Student: The target is an Immunity protein 63 domain-containing protein from Xanthomonadaceae.

Target sequence: MCDKLGHEWPLYAVPRHDGSPHVEVSGDQLSYVVTERGSEFERRTTTSQDDLLYWLTSDMVFSLAGHYELNHREAGRDFRRIMFARELELMGRINPAWRERKEAEILDILARHPYRDENEA

Starting nanobody: QVQLQESGGGLVQAGGSLRLSCAASGNISNYYNVGWYRQAPGKERELVAGIDFIDIPRYADSVKGRFTISRDNAKNTVYLQMNSLKPEDTAVYYCAVGNPFSIPRRKNFAYWGQGTQVTVSS

This is the structural model for those sequences.
């Protein structure tokens, strides 16, 4: 498995049932799984280590970008503007291909959920 | 700061329906996550349903297919439609809103309502 999450890999392999993600491995299938109180809320399965690492890194980047946005929030403006821009900046520092992947996901989100500033009618 | 107040609880027969509402004093569109938790006597508070900043809902296994979470940002209100109710759904139900963590956990919710009792009789 990928060593970029080295000392944190064992921590991801143990479910905590508190909404944090964990990883399940079955043969060459890698699963990203979210549970709380024994309930499963999300599961994504892949044979690609790059997919799994992308998903785990995306969680960290989302948390960092959200923290950044809260400290730079602009009144009356959709908070996602700052948050998404920061996600792309952080992803670009980590892996340029992951930045492009994140950008495509953001564009798809915005196609379904356009920005809405509070001053728009 | 936001204050949350649940309503719509009560006594209902098994198989029945209730719709919970959560009125917010502040703008709920400023929060990344909204959720409904419940706590039965002698048990820990558990996540029932959550909805994130892009309106993707998540449900506990025990309520999938029976409960629907939604929100109306214009009315500053979060809803939980509860259908096909069972006695084991009996609990105090709490509304909560939270800040930006990728995973909705109880500790990630900053503001909580006072709770509304739901009792499902057999």
């Amino acid at each position: 498995m990928c060593d970029k999450l080295g000392h944190e890999w064992p921590l991801y392999a143990v479910p905590r049932h508190d909404g944090s993600p964990h990883v399940e491995v079955s043969g060459d299938q890698l699963s990203y799984v979210v549970t709380e109180r024994g309930s499963e809320f999300e599961r994504r399965t892949t044979t690609s280590q790059d997919d799994l690492l992308y998903w785990l890194t995306s969680d960290m980047v989302f948390s960092l970008a959200g923290h950044y946005e809260l400290n730079h929030r602009e009144a009356g403006r959709d908070f996602r503007r700052i948050m998404f821009a920061r996600e792309l900046e952080l992803m670009g520092r980590i892996n340029p291909a992951w930045r492009e992947r994140k950008e495509a996901e953001i564009l798809d989100i915005l196609a379904r959920h356009p920005y809405r500033d509070e001053n728009e009618a | 700061q936001v204050q949350l107040q649940e309503s719509g609880g009560g006594l209902v027969q098994a198989g029945g329906s209730l719709r919970l509402s959560c009125a917010a004093s502040g703008n709920i569109s400023n929060y990344y996550n909204v959720g409904w938790y419940r706590q039965a006597p002698g048990k820990e508070r558990e996540l029932v349903a959550g909805i994130d900043f892009i309106d993707i809902p998540r449900y506990a296994d025990s309520v999938k297919g029976r409960f629907t979470i939604s929100r109306d940002n214009a009315k500053n209100t979060v809803y939980l439609q509860m259908n096909s109710l069972k006695p084991e759904d009996t609990a105090v139900y709490y509304c909560a809103v939270g800040n930006p963590f990728s995973i909705p956990r109880r500790k990630n919710f900053a503001y909580w309502g006072q709770g509304t009792q739901v009792t499902v009789s057999s």

Tutor: Every structure and binding effect we discuss is a prediction, not a measurement.

Student: Numbering sequentially along each chain, would you expect the binder mutations Y31D, P100R and R105S to loosen its hold?

Tutor: Yes, the predicted hold loosens, so the starting design remains our reference. Originally, Y31 in CDR1 grazes target F79. In CDR3, P100 rests against target G66 and L70, and R105 forms a salt bridge with target D18. Serine cannot keep that charge pair, but the mutant has no reliable pose, so the cause is uncertain.

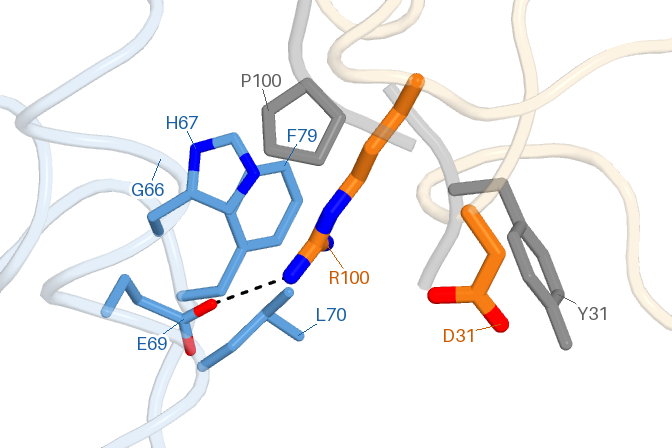
P100R and Y31D near target G66, E69, L70 and F79, with old side chains gray, new ones orange and target residues blue. In every panel, a dashed line is a polar contact in that particular model; the description keeps to bonds found in a majority of the models.

Student: If D55F, I103F and R105S were the only differences from the reference, would binding remain the same?

Tutor: No, predicted binding increases, and this mutant becomes the reference. In CDR2, D55 only brushes target H113, whereas F55 lies against it, as suits two rings. Position 103 trades its contact with target P21 for light touches on G19 and V34. S105 gives up the bridge to target D18, which is evidently dispensable here. The unchanged binder F101 also settles onto target S63 and G66. Added aromatic packing may explain the gain, though no mutation is isolated.

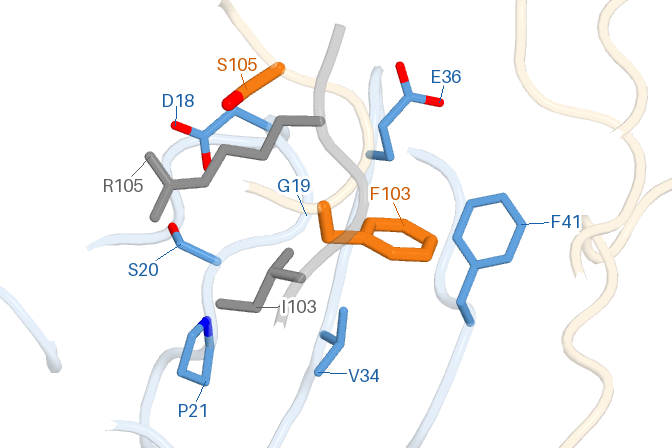
I103F and R105S near target D18, G19, P21 and V34.

Student: Does Y32V favour or disfavour binding?

Tutor: It strongly disfavours predicted binding. Y32, in CDR1, contacts target F62, G66, L70, F79 and M83 and hydrogen-bonds to E69. With valine, no dependable pose emerges. Tyrosine probably suits this helical patch because its ring covers nonpolar surface while its hydroxyl reaches an acid. Valine is short and has no hydroxyl.

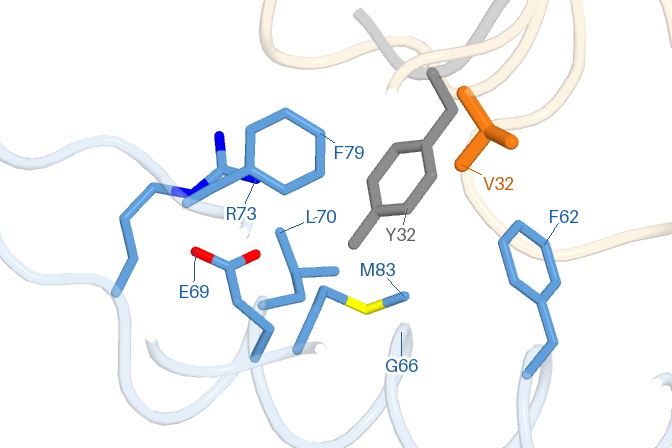
Y32V near target F62, G66, E69, L70, F79 and M83.

Student: Would you expect Y31V, F55H, R58E and Y59V to loosen the hold?

Tutor: Yes, the modelled hold loosens greatly, and the pose is uncertain. In the reference, Y31 lightly touches target F79, and Y59 skims target E40 and F41. F55 lies against target H113, and R58, also in CDR2, pairs with target E42. Reversing that charge could turn attraction into repulsion, but any of the four mutations may contribute.

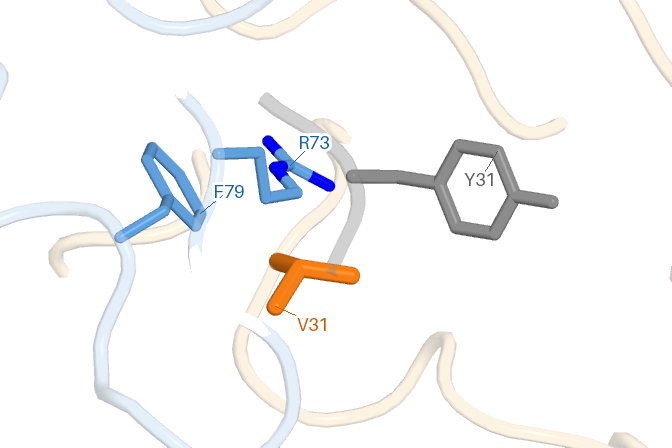
Y31V, laid onto the reference pose, near target R73 and F79.

Student: With Y31D, P100R, S102G and P104F as the only differences, would binding stay the same?

Tutor: No, computed binding increases, giving a new reference. D31 replaces a faint contact with a salt bridge to target R73. P100 has no steady contact by now, whereas R100 pairs with target E69 and hydrogen-bonds to the G66 backbone, despite sitting near the positive R73. Position 102 has no steady contact before or after, and 104 only skims the target.

The pose also shifts. Binder N30 and I54 gain target F79, and I54 gains F62. Binder Y32 loses target F62, and hydrogen bonds from binder N27 and N30 to target E118 and R73 disappear. Complementary charges plausibly help, but Y31D and P100R also appear in the first mutant, so their value seems to depend on the surrounding sequence.

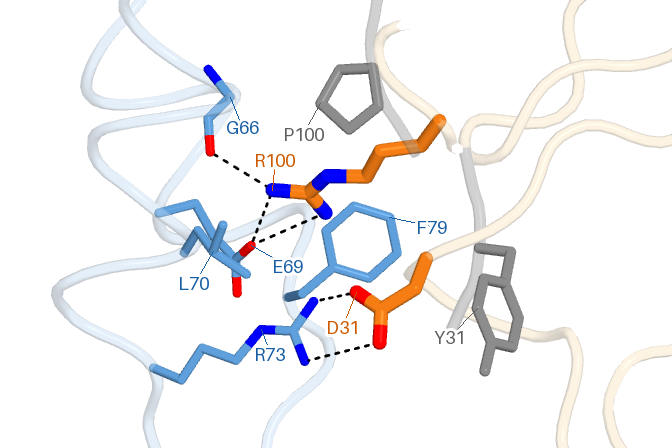
P100R and Y31D near target G66, E69 and R73.

Student: Comment on whether F101N, F103T and N108H favour or disfavour binding.

Tutor: They heavily disfavour it in the prediction. In this reference, F101 covers target G66, H67 and L70, while F103 covers target G19, S20 and P21. N101 merely grazes L70, T103 grazes G19, and H108 loses a faint touch on target D18. Glycines leave the target's backbone exposed, which probably suits broad, flat rings better than small polar groups.

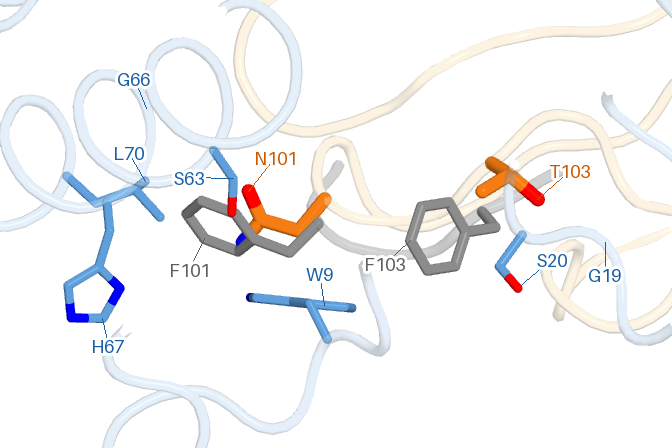
F103T and F101N near target G19, S20, G66, H67 and L70.

Student: Would you expect N30I, I56V and F101G to weaken the hold?

Tutor: Yes, the predicted hold weakens sharply, with no trustworthy pose. In the reference, N30 meets target F79, and I56 in CDR2 meets target I109. Valine shortens that nonpolar reach, while glycine removes the entire side chain lying over target G66, H67 and L70. The missing ring is a likely cause, though it is not tested alone.

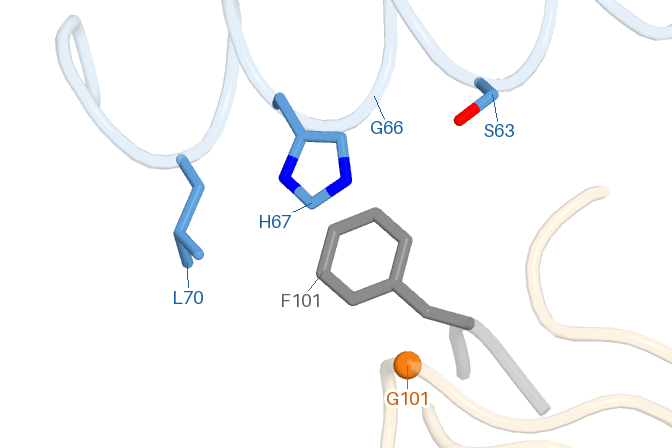
F101G, laid onto the reference pose, near target G66, H67 and L70.

Student: If only F53R, F101V, F103S and N108D differed, would binding remain the same?

Tutor: No, predicted binding drops steeply, and the binder cannot be placed with confidence. F53, in CDR2, sits against target F62, F79 and M83, an oily patch that should accommodate a charge poorly. Both CDR3 rings also go, and D108 adds an acid where N108 brushes the acidic target D18. Each could hurt.

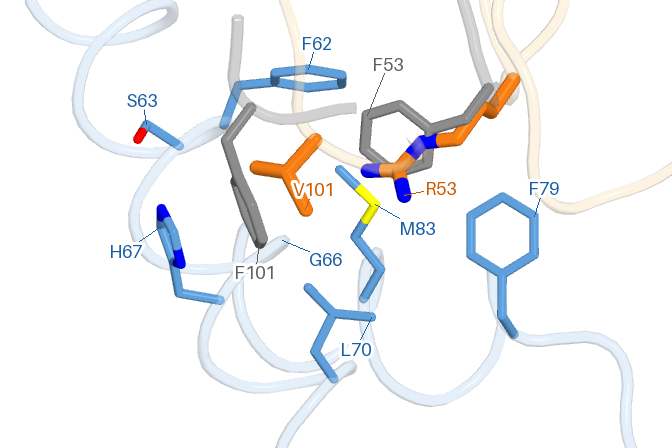
F53R and F101V near target F62, G66, H67, L70, F79 and M83.

Student: Do F101V, F103S and A110D favour or disfavour binding?

Tutor: They strongly disfavour modelled binding. V101 keeps just a light touch on target L70. S103 still contacts target G19 and gains a hydrogen bond to the D18 backbone, but loses S20 and P21. Position 110 in CDR3 has no steady contact either way. One new hydrogen bond apparently cannot make up for the surface the two rings cover.

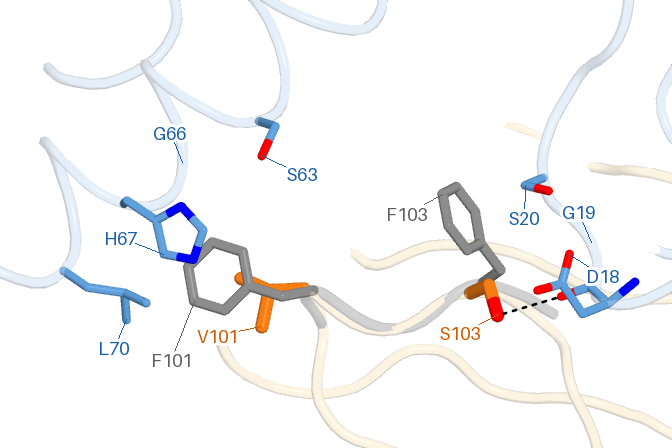
F103S and F101V near target D18, G19, G66, H67 and L70.

Student: Would you expect F53I to loosen the hold?

Tutor: No, the predicted hold tightens, and this becomes the reference. I53 keeps target F79 and M83 but lets go of F62. Binder R100 meanwhile exchanges its hydrogen bond to target G66 for contact with F79. This mutation stands alone, so it earns the credit. A compact nonpolar side chain may fit better, though the contacts do not fully explain why.

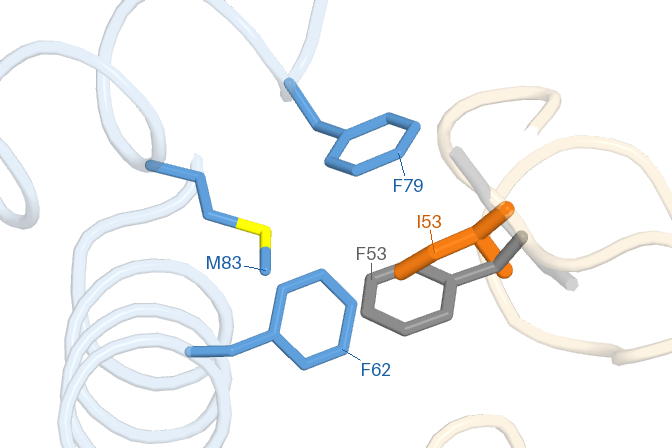
F53I near target F62, F79 and M83.

Student: If D52G, R100F, F101W and S105W were the only differences, would binding be unchanged?

Tutor: No, computed binding falls a long way, and no reliable pose remains. Phenylalanine cannot keep R100's bridge to target E69. Tryptophans add bulk where F101 meets target G66, H67 and L70 and where S105 now rests against target D18. D52 has no steady contact, although glycine could make CDR2 floppier. Lost charge pairing and crowding are both plausible.

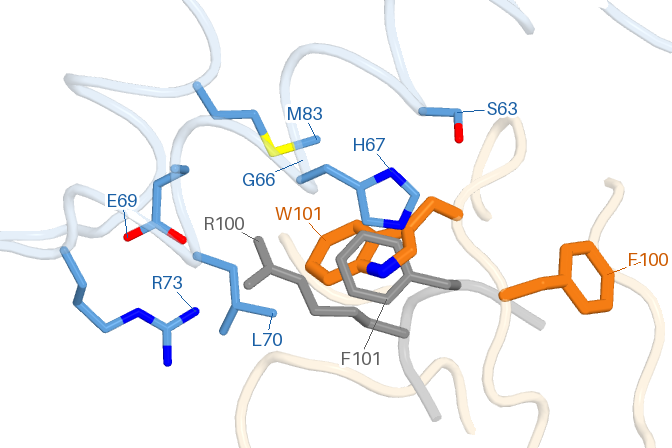
F101W and R100F near target G66, H67, E69, L70 and R73.

Student: Comment on whether I53Y, Y59W and F103W favour or disfavour binding.

Tutor: They markedly disfavour predicted binding. Y53 regains target F62 while keeping F79 and M83, W59 skims target E40 as well as F41, and W103 still covers target G19, S20 and P21. Binder R100 returns from target F79 to the G66 backbone. These contacts do not explain the drop, although all three side chains are larger and may fit less comfortably.

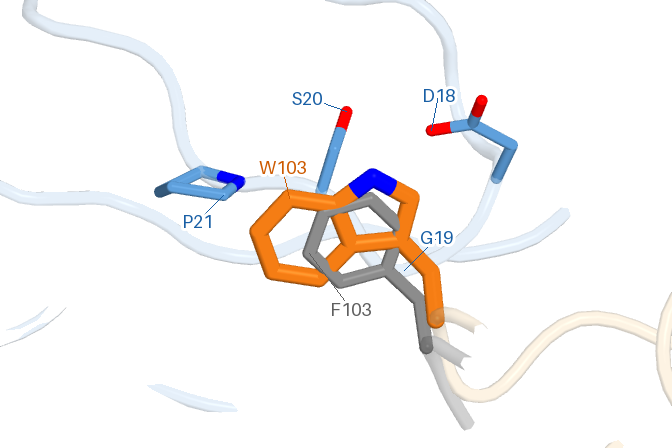
F103W near target G19, S20 and P21.

Student: Would you expect F55W, R106Q and K107S to loosen the hold?

Tutor: Yes, it loosens in the model. F55 contacts target R80 and H113, but W55 keeps only H113. In CDR3, Q106 retains the backbone hydrogen bond to target E36 and rests against R37, removing a close pair of positive charges. S107 loses a slight contact with target D18. The losses may outweigh the relief from repulsion.

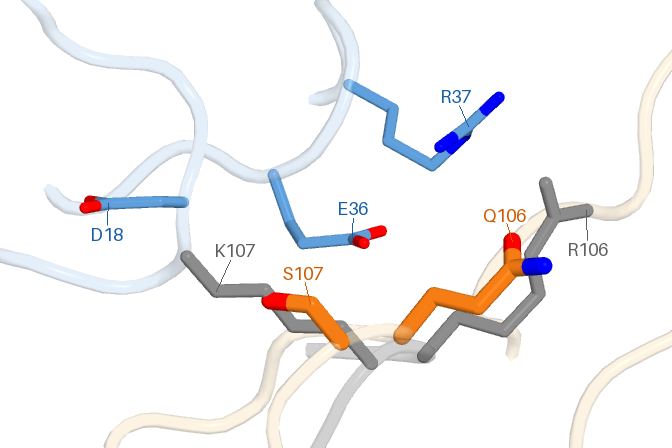
R106Q and K107S near target D18, E36 and R37.

Student: If A110V were the only difference, would binding remain the same?

Tutor: Yes, predicted binding stays about the same, and we keep the reference. Neither alanine nor valine steadily touches the target, so the extra bulk presumably has nothing to grip. Binder R100 switches from target F79 to the G66 backbone, with no evident cost.

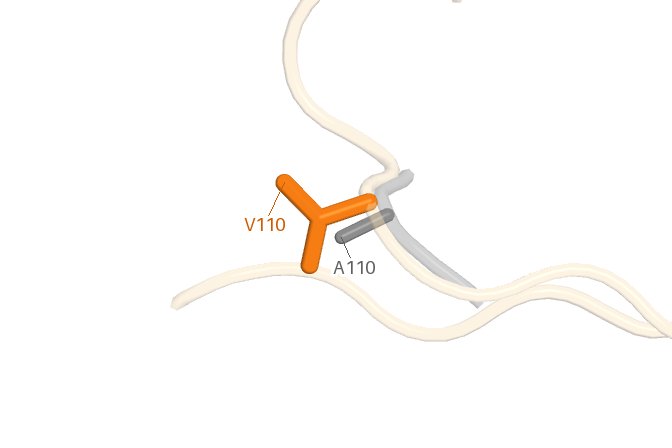
A110V, with no target residue close enough to draw.

Student: Do D31S, I54A, F55Y and F101Y favour or disfavour binding?

Tutor: They severely disfavour computed binding, leaving the pose unresolved. Serine cannot keep D31's salt bridge to target R73. Alanine trims away most of I54, which nestles against target F62, R80 and F84. The tyrosines add hydroxyls to rings already seated on the target, which may be awkward to bury. These effects cannot be separated.

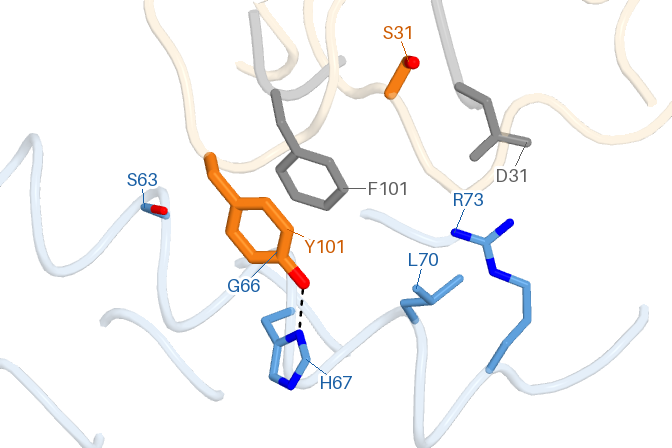
F101Y and D31S near target G66, H67, L70 and R73.

Student: Would you expect N30D to loosen the hold?

Tutor: No, the predicted hold is essentially unchanged, so the reference stays. Aspartate contacts target F79 just as asparagine does, and binder R100 regains its hydrogen bond to target G66. The new charge forms no salt bridge with target R73, so similar shape probably matters more here.

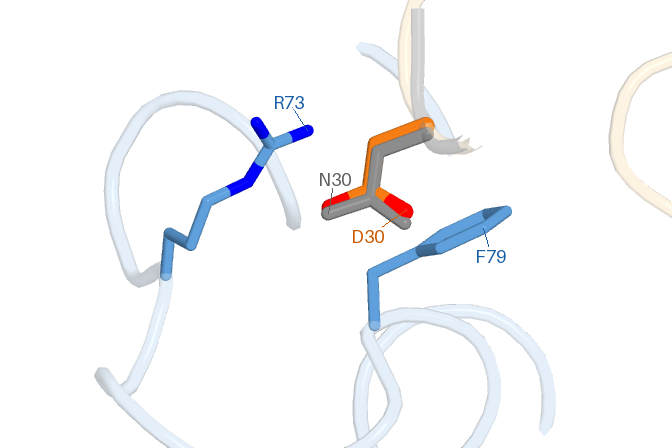
N30D near target R73 and F79.

Student: Which design is best overall?

Tutor: The one carrying Y31D, F53I, D55F, P100R, S102G, I103F, P104F and R105S. It is predicted to bind far better than the start, with a confidently modelled interface.

Final sequence: QVQLQESGGGLVQAGGSLRLSCAASGNISNDYNVGWYRQAPGKERELVAGIDIIFIPRYADSVKGRFTISRDNAKNTVYLQMNSLKPEDTAVYYCAVGNRFGFFSRKNFAYWGQGTQVTVSS

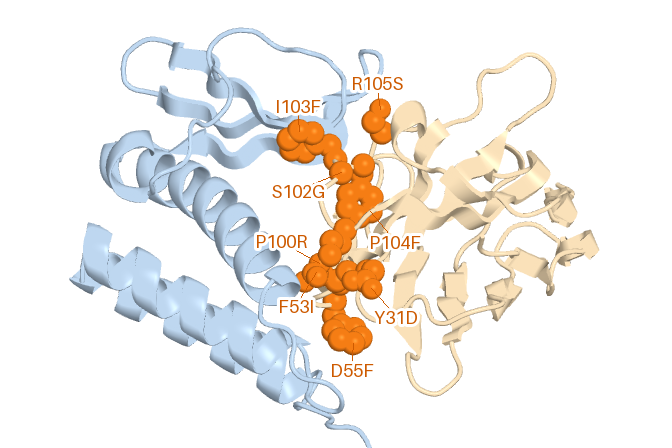
The final complex, with the target pale blue, the binder pale orange and side chains that differ from the start as orange spheres.

Student: What does this target want from a binder?

Tutor: The predictions favour nonpolar side chains across CDR2: I53 against target F79 and M83, I54 against F62, R80 and F84, F55 against R80 and H113, and I56 against I109. In CDR3, they favour phenylalanines at 101, over target G66, H67 and L70, and at 103, over G19, S20 and P21.

Charge pairs complete the modelled interface: binder D31 with target R73, binder R100 with target E69, and framework E44 with target R37. Framework L47 and A60 meet target F41. Positions 30 and 110 tolerate the conservative mutations tried.

Avoid shrinking Y32, which is costly in the earlier pose. Mutants that shrink the CDR3 rings, enlarge the contacting phenylalanines to tryptophan, put a charge at 53 or remove the charges at 31 or 100 also fare worse, though always with other mutations present. The predictions favour a close fit over sheer bulk.